# An antibody Fv against ThiS

We begin with an antibody Fv whose heavy and light chains both rest on the thiamine biosynthesis protein ThiS, from Bacillota. Every structure and binding verdict here is computed, and none is measured.

The target: MIKVNGLKIEFKHGMTVADALKSAGKSPDSMTLVVLDGKLLPCGQPYKDSLADGSEIRLLPIVSGG

The starting design: VH: QVQLVESGGGVVQPGRSLRLSCAASGFTVSDYFMHWVRQTPDRGLEWVAIIFHNGNIKFYADSVKGRFTISRDNYKNTLYLQMNSLRAEDTAVYFCARELRPGIIGLGLAYWGQGTLVTVSS VL: DIQMTQSPSTLSASVGDRVTITCRASQSVDDYLAWYQQKPGKAPKLLIYKASNLQTGVPSRFSGSGSGTEFTLTISGLQPDDFVTYYCLQVMELATFGQGTKVEIK

This is the structural model for those sequences.
């Protein structure tokens, strides 16, 4: 089981962050940060990071501060 | 011995600026997501700002956006809050706080300083 | 923005009582919720993280439960030092505190 912003997605061996986001109907833009298991992923890449069963993904919208 | 010590609070007039410091010891500040939180008797605890462990990403509460800047000095192991265009509603005790684990966001603010009082009044 | 509402605002109890404090989120925060205790003149102290995990050094009489939009902090067997203020904090999207619950001696 994977979570994307709390939405449960079936885990499949070999599943990537990109796969989970697609299954959740999410397409993060350049104004969205992707956090995997509490760790920030680099922006602007294909998100091929591997998932483990129980992985949790959060999307944080960037609001330019400051 | 994780320790956070805030300083730089005081009484200032509306429209003026103030810089708060948070000296950290027992850990490396750039390994953690770091926060500022403020508190008043009337409004309770209010999250103010975060700086990401990589130092390039910052977020602010809407109430301070455009006026406050969070920053850090890795050599001095110190977190800062630059507060410009201060208003009466910015009167509060300001705490710096650290996330529970290095490089992780979303567990909670595990370590806090004792706070520094900022009073904005004519 | 995620709003957090605590209830009750004030709670009267006696030493030894079991009490519950509720925190409700305006949208799901899954289990990204923390509970804090704050004594007068002190910084908040983390009690519970990820809705139900007890922070190191916190007495086992404290427990947390819930997910999604509704969460509870339970204190089983109130001690004299527990008559202070408690806050919830959502950390799903940045951070938002509840307004606090003051536990007072009856």
């Amino acid at each position: 089981m994977i979570k994307v912003n709390g939405l449960k997605i079936e885990f499949k061996h070999g599943m990537t962050v990109a796969d989970a986001l697609k299954s959740a109907g999410k397409s993060p833009d350049s104004m969205t940060l992707v956090v995997l298991d509490g760790k920030l992923l680099p922006c602007g890449q294909p998100y091929k990071d591997s998932l483990a069963d129980g992985s949790e993904i959060r999307l944080l919208p960037i609001v330019s501060g400051g | 011995q994780v320790q956070l010590v805030e300083s730089g609070g005081g009484v200032v007039q509306p429209g003026r600026s103030l810089r708060l410091s948070c000296a950290a010891s027992g850990f490396t500040v750039s390994d953690y997501f770091m926060h500022w939180v403020r508190q008043t008797p009337d409004r309770g605890l209010e999250w103010v700002a975060i700086i990401f462990h990589n130092g390039n990403i910052k977020f602010y509460a809407d109430s301070v956006k455009g006026r406050f800047t969070i920053s850090r000095d890795n050599y001095k192991n110190t977190l800062y809050l630059q507060m410009n265009s201060l208003r009466a509603e910015d009167t509060a005790v300001y705490f710096c706080a650290r996330e529970l684990r290095p490089g992780i966001i979303g567990l909670g603010l595990a370590y806090w300083g004792q706070g520094t009082l900022v009073t904005v009044s004519s | 923005d995620i709003q957090m509402t605590q209830s009750p605002s004030t709670l009267s109890a006696s030493v030894g009582d079991r009490v519950t404090i509720t925190c409700r989120a305006s949208q799901s925060v899954d289990d990204y919720l923390a509970w804090y205790q704050q004594k007068p003149g002190k910084a908040p102290k983390l009690l519970i993280y990820k809705a139900s995990n007890l922070q190191t050094g916190v007495p086992s009489r404290f427990s947390g439960s819930g997910s999604g939009t509704e969460f509870t902090l339970t204190i089983s067997g109130l001690q004299p030092d527990d008559f202070v203020t408690y806050y919830c904090l959502q950390v799903m999207e940045l951070a938002t505190f509840g307004q606090g619950t003051k536990v007072e001696i009856k």

Numbering runs sequentially along each chain, without an antibody scheme. Heavy CDR-H2 lays Phe52, Ile57 and Phe59 over a greasy patch around target Leu33. In CDR-H3, Ile104 and Ile105 meet the target loop at Gly38.

The light chain faces a charged strand. Light Tyr32 and Lys50 engage target Glu56, while the backbones of light Val91 and Met92 hydrogen-bond to target Arg58. Nearby, light Asp30 pairs with target Lys3.

## Heavy I104Q and light Y32W

My guess is that heavy I104Q with light Y32W weakens binding greatly. The mutant has no reliable pose, so we reason from the old contacts. Glutamine makes the side chain against target Gly38 and Lys39 polar, and tryptophan lacks the hydroxyl that tyrosine offers target Glu56.

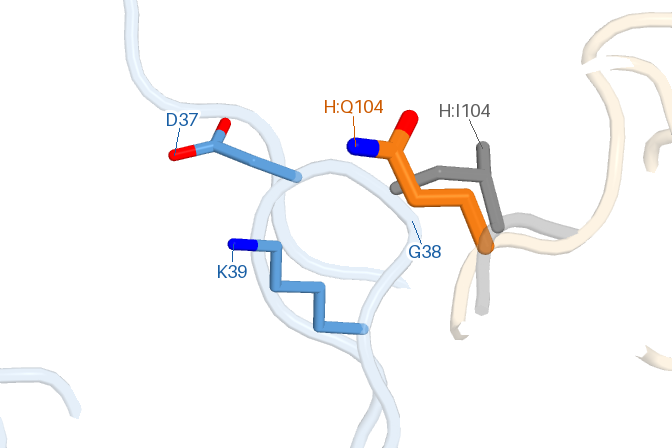
Heavy I104Q beside target Asp37, Gly38 and Lys39, with the old side chain gray, the new one orange and target residues blue. Dashes in these pictures mark polar contacts in a single prediction; the discussion ignores those that don't recur across predictions.

## Light D30L, Y32W, K50Y and M92T

The light D30L, Y32W, K50Y and M92T variant is predicted to lose much of its affinity. It finds no convincing placement. Leucine and tyrosine cannot form the salt bridges to target Lys3 and Glu56, so the charge pairing probably suffers.

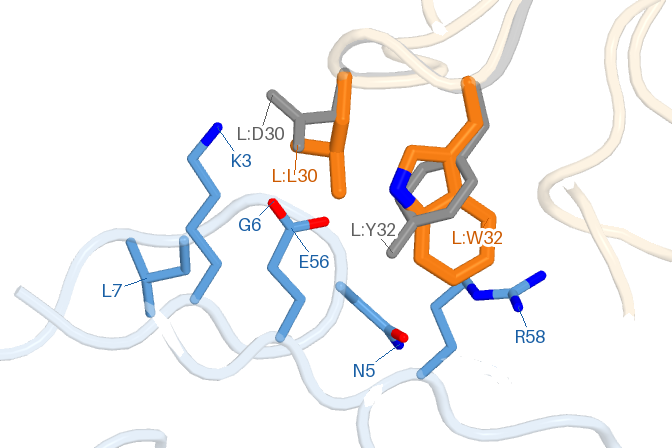
Light Y32W and D30L, laid onto the earlier pose, near target Lys3, Glu56 and Arg58.

## Heavy F52M and G103R

With heavy F52M and G103R in place, predicted binding falls. The ring of heavy Phe52 lies against target Leu33 and Leu40, whereas methionine only grazes Leu33. The arginine merely brushes target Gly38, Lys39 and Leu40, apparently offering little in return.

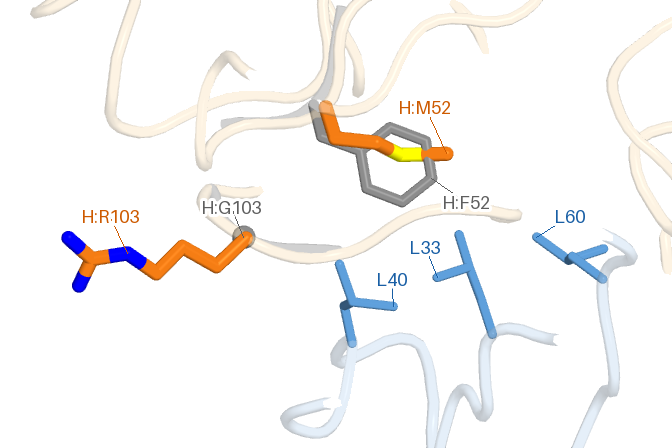
Heavy F52M and G103R with target Leu33, Leu40 and Leu60.

## Heavy F59Y and light Y32P

The heavy F59Y, light Y32P form is expected to grip far less tightly. Its position is uncertain. Tyrosine adds a hydroxyl near nonpolar target Leu33, Pro61 and Ile62. Proline constrains CDR-L1 and removes the ring lying on target Arg58. Either could be responsible.

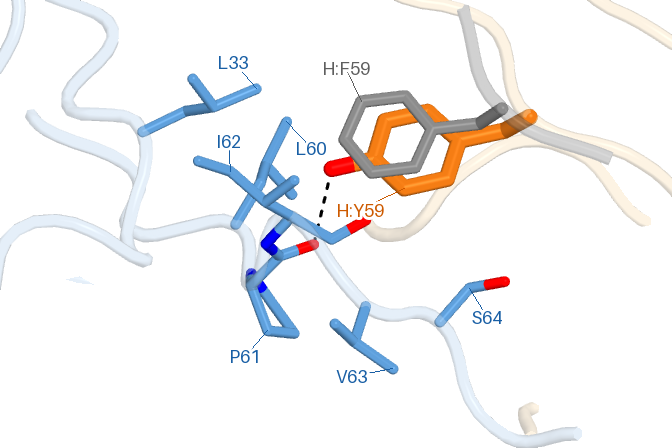
Heavy F59Y near target Leu33, Pro61 and Ile62.

## Heavy I105G and light M92S

With heavy I105G and light M92S, the binder likely ranks far below the running best, still our starting design. No dependable pose emerges. Both positions hydrogen-bond through backbone, but shrinking them gives up side chains that cover target Val35, Asn5 and Arg58.

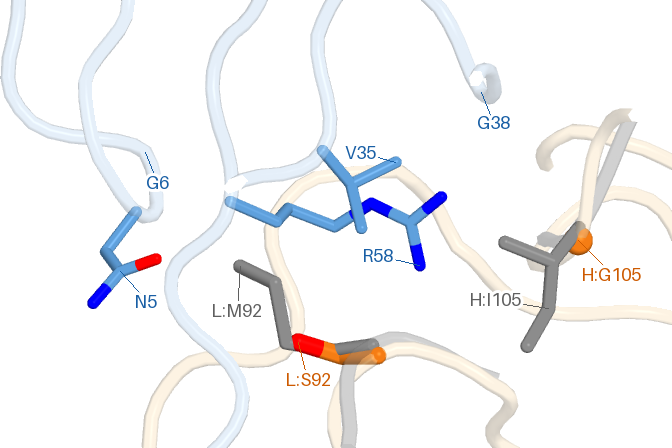
Light M92S and heavy I105G, laid onto the earlier pose, near target Asn5, Val35 and Arg58.

## Heavy F59L and I105N

I expect heavy F59L with I105N to strengthen binding. Heavy Asn105 gives up isoleucine's contact with target Val35, keeps the backbone bonds to Gly38 and Arg58, and adds a side-chain hydrogen bond to Arg58. An amide oxygen is a natural partner for arginine.

Heavy Leu59 retains only target Ile62, while light Glu93 now rests on target Leu60. The new bond is a plausible cause, though the mutations are not separated. Both carry forward as the running best.

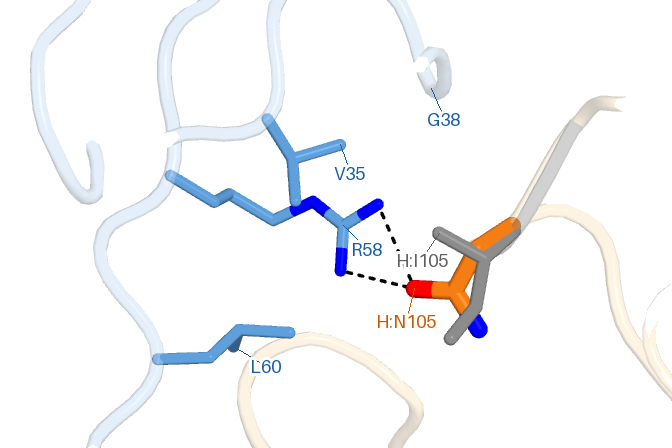
Heavy I105N among target Val35, Gly38, Arg58 and Leu60.

## Heavy I104V and N105I, light V29I and M92S

The variant with heavy I104V and N105I plus light V29I and M92S loses a great deal of predicted affinity. It cannot be placed reliably. Isoleucine cannot make asparagine's side-chain bond to target Arg58, and serine offers that arginine less cover than methionine. Light Val29 has no steady contact to lose.

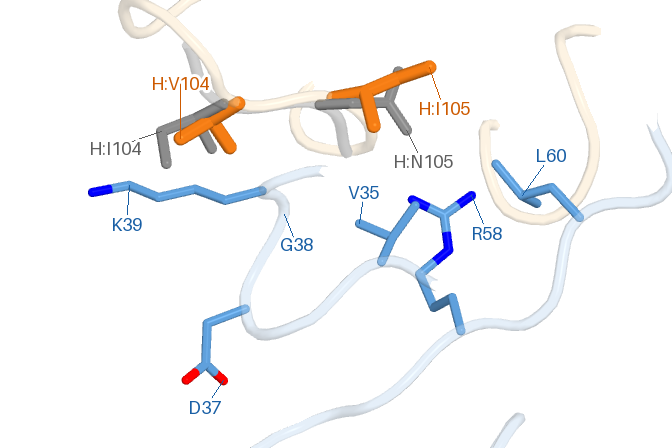
Heavy N105I and I104V near target Val35, Gly38, Lys39 and Arg58.

## Heavy F52Y, light Y32D, V91T and L94V

With heavy F52Y and light Y32D, V91T and L94V in place, computed binding falls steeply. The pose is unresolved. Aspartate would put a negative charge where tyrosine bonds to target Glu56, and heavy Tyr52 would bring a hydroxyl toward the leucine patch. Both are suspects.

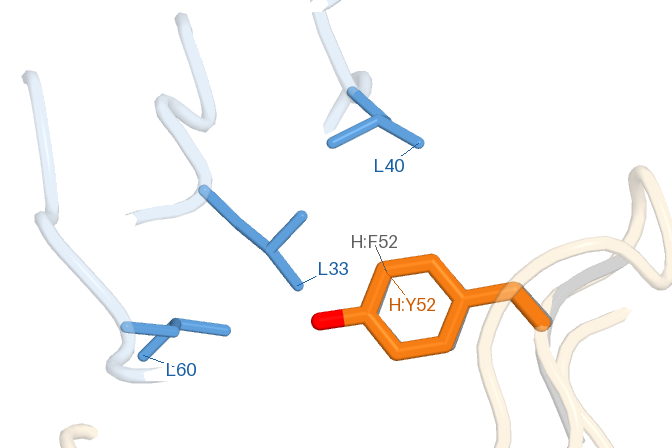
Heavy F52Y, laid onto the earlier pose, beside target Leu33, Leu40 and Leu60.

## Heavy I104V and N105I, light V91A and M92D

The form carrying heavy I104V and N105I with light V91A and M92D is modelled to grip much less tightly. No credible complex appears. Three mutations alter residues that bond to target Arg58, and an aspartate offered to that arginine evidently does not rescue the combination.

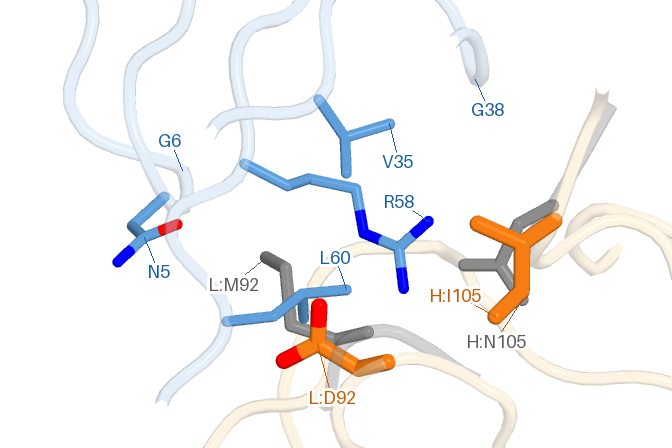
Heavy N105I and light M92D near target Asn5, Gly38 and Arg58.

## Heavy N105A, light D30Y, V91Q and M92S

With heavy N105A and light D30Y, V91Q and M92S, the binder is expected to rank far below the running best. Its placement is doubtful. Alanine lacks the amide that meets target Arg58, and tyrosine lacks the charge that meets target Lys3.

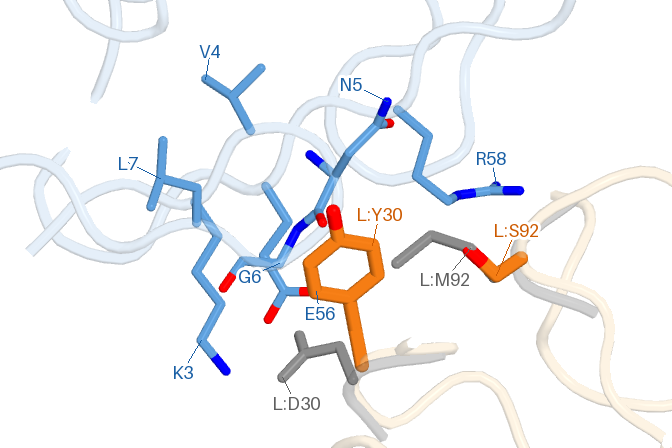
Light D30Y and M92S, laid onto the earlier pose, near target Lys3, Asn5 and Arg58.

## Heavy K58L and R101E, light D31E and E93F

My prediction is that heavy K58L and R101E with light D31E and E93F strengthen binding. Light position 93 trades contact with target Leu60 for a ring against target Asn5, whose flat amide can suit an aromatic face. Light Glu31 remains near the like-charged target Glu56, and neither heavy position makes steady contact. No single mutation can take the credit, and all four join the running best.

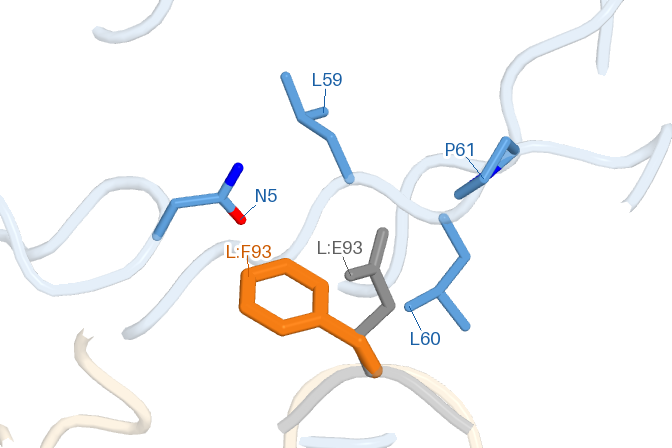
Light E93F with target Asn5, Leu60 and Pro61.

## Heavy F33V and H53D

The heavy F33V and H53D variant is predicted to gain affinity. Heavy Phe33 only skims target Gly38, and neither new residue holds a steady contact. Elsewhere, light Glu31 is no longer close to target Glu56, perhaps easing repulsion, but heavy Phe52 loses target Leu33. The contacts do not really explain this gain. Both mutations carry forward.

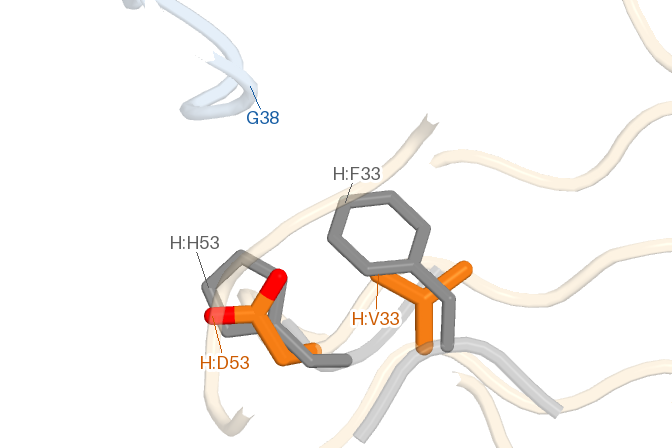
Heavy F33V and H53D with target Gly38.

## Heavy I104N and light Y32L

With heavy I104N and light Y32L in place, modelled binding drops sharply. Heavy Asn104 takes over the bonds to target Gly38 and Arg58 that Asn105 loses, suggesting that the loop slips by a residue. Light Leu32 has no bond to target Glu56 and scarcely reaches Arg58. So the extra asparagine just relocates bonds, while tyrosine's work goes undone.

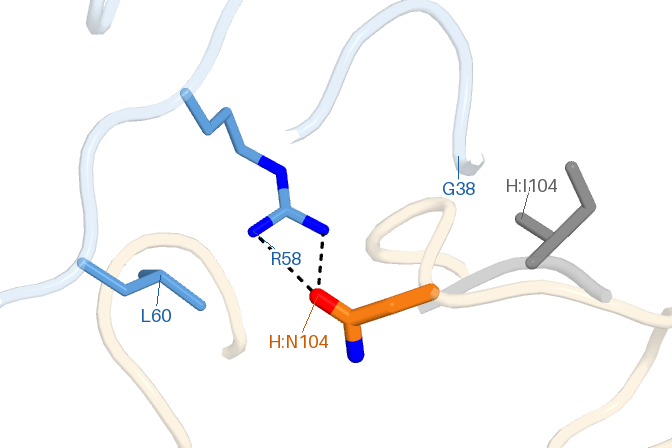
Heavy I104N near target Gly38, Arg58 and Leu60, with the old binder laid onto the new pose.

## Heavy G106Y and light Y32R

The heavy G106Y, light Y32R form is predicted to grip far less tightly. Light Arg32 forms a salt bridge with target Glu56, but also sits against the positive Arg58. Heavy Tyr106 presses on target Arg58 and Leu60, where glycine hardly makes contact.

The pose shifts. Despite new hydrophobic contacts, heavy Ile104 leaves target Gly38 and Lys39, and heavy Asn105 loses its backbone bond to Gly38. The added contacts seem a poor exchange for that anchor.

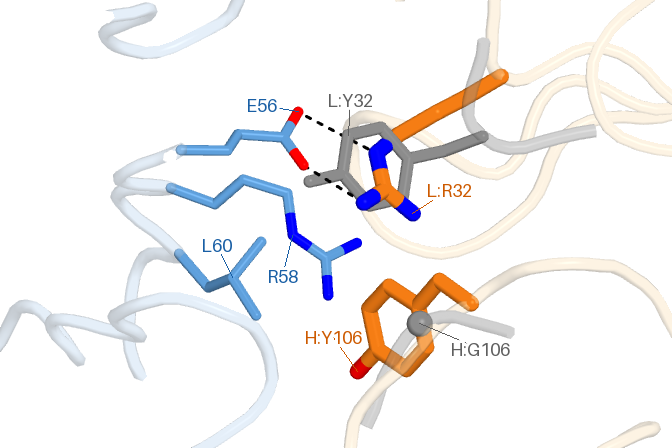
Light Y32R and heavy G106Y with target Glu56, Arg58 and Leu60.

## Heavy L100S and N105I, light M92F and F93K

With heavy L100S and N105I and light M92F and F93K, the binder likely ranks below the running best. Light Phe92 preserves methionine's contacts, and heavy position 100 stays off the target. Heavy Ile105 regains target Val35 but lacks the side-chain bond to Arg58, and light Lys93 moves from target Asn5 to Leu60. Undoing those earlier changes may explain the decline.

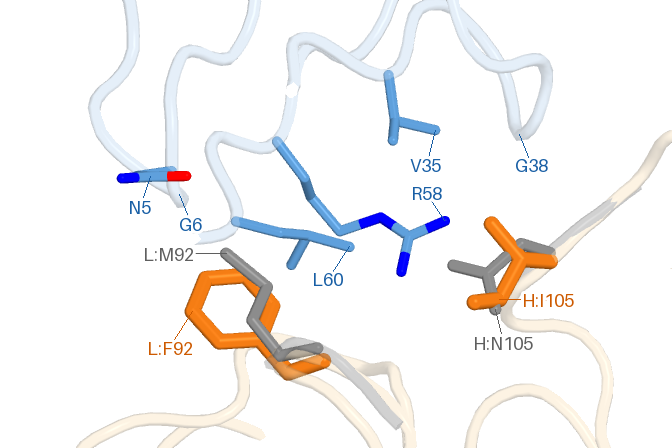
Light M92F and heavy N105I near target Asn5, Val35 and Arg58.

## Heavy I57D, N105D and G106Q, light D30Y

I predict that heavy I57D, N105D and G106Q with light D30Y weaken binding severely. There is no trustworthy pose. Heavy Ile57 lies on target Leu33 and Leu40, an unwelcoming place for a charge, and light Tyr30 cannot form the salt bridge to target Lys3.

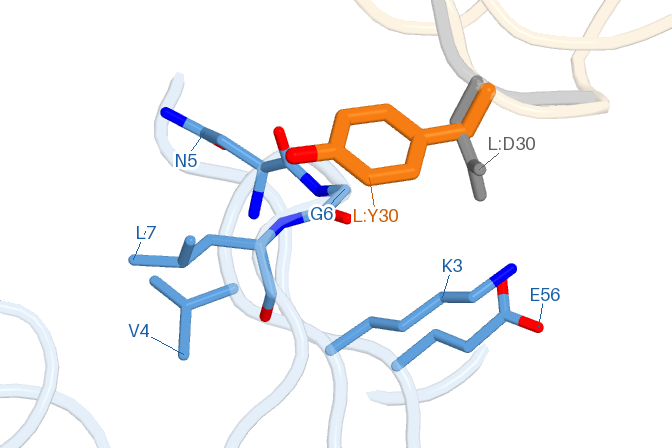
Light D30Y, laid onto the earlier pose, near target Lys3, Gly6 and Glu56.

## Heavy G106E and light F93M

The heavy G106E, light F93M variant is computed to lose much of its affinity. Heavy Glu106 touches target Gly38 and hydrogen-bonds to its backbone, while light Met93 meets target Pro61 instead of Asn5. These contacts alone do not explain so large a loss. CDR-H3 may need glycine's small size or flexibility.

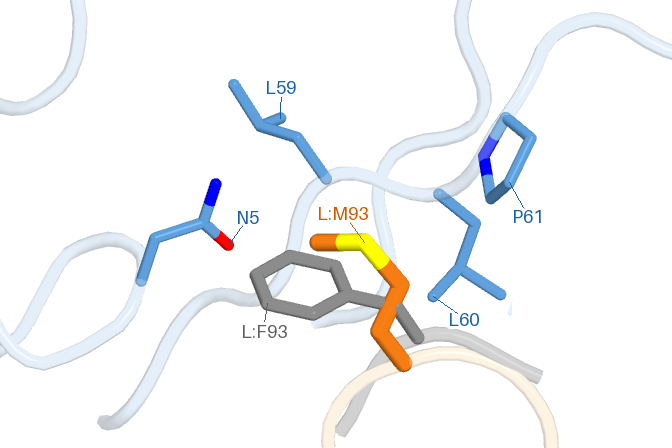
Light F93M with target Asn5, Leu60 and Pro61.

## Light E31D and V91Y

With light E31D and V91Y in place, expected binding falls a long way. The mutant has no settled pose. Aspartate at light 31 is present in earlier well-placed designs, so suspicion falls on tyrosine, whose bulk may disturb the backbone bond from light 91 to target Arg58.

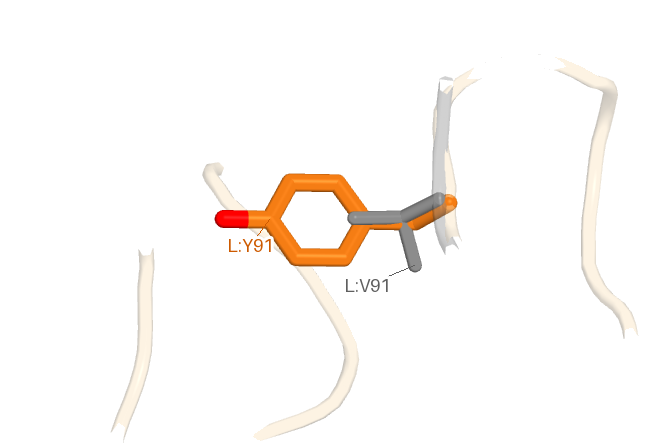
Light V91Y, laid onto the earlier pose, with no target residue close enough to draw.

## What this target wants

The overall best carries heavy F33V, H53D, K58L, F59L, R101E and I105N, with light D31E and E93F. It is predicted to bind far better than the start, with a confidently modelled interface that includes a hydrogen bond from heavy framework Asp62 to target Ser64.

Its sequence: VH: QVQLVESGGGVVQPGRSLRLSCAASGFTVSDYVMHWVRQTPDRGLEWVAIIFDNGNILLYADSVKGRFTISRDNYKNTLYLQMNSLRAEDTAVYFCARELEPGINGLGLAYWGQGTLVTVSS VL: DIQMTQSPSTLSASVGDRVTITCRASQSVDEYLAWYQQKPGKAPKLLIYKASNLQTGVPSRFSGSGSGTEFTLTISGLQPDDFVTYYCLQVMFLATFGQGTKVEIK

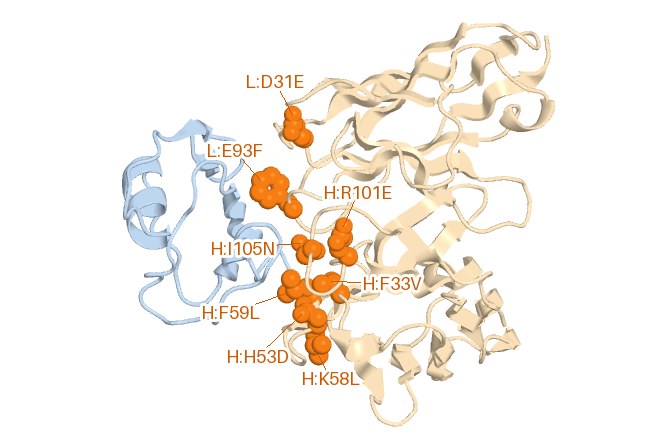
The whole final complex, with the target pale blue, the binder pale orange and side chains that differ from the start as orange spheres.

The predictions favor surrounding target Arg58. Heavy 105 does best with asparagine's neutral amide, its backbone also holding target Gly38. Light 91 and 92 supply backbone bonds, with compact valine at 91 and a sizeable nonpolar side chain such as methionine at 92. Light Tyr32 covers the arginine while bonding to target Glu56, and every mutant replacing it fares far worse.

Around that center, they favor light Asp30 opposite target Lys3, light Lys50 opposite target Glu56, and light Phe93 on target Asn5. Heavy Phe52, Ile57 and Leu59 provide nonpolar cover for target Leu33, Leu40 and Ile62, and heavy Ile104 does so for target Gly38 and Lys39.

They disfavor polar groups on the leucine patch, short polar residues at light 92, and larger residues at heavy Gly106. Because every mutation comes with others, these preferences remain inferences.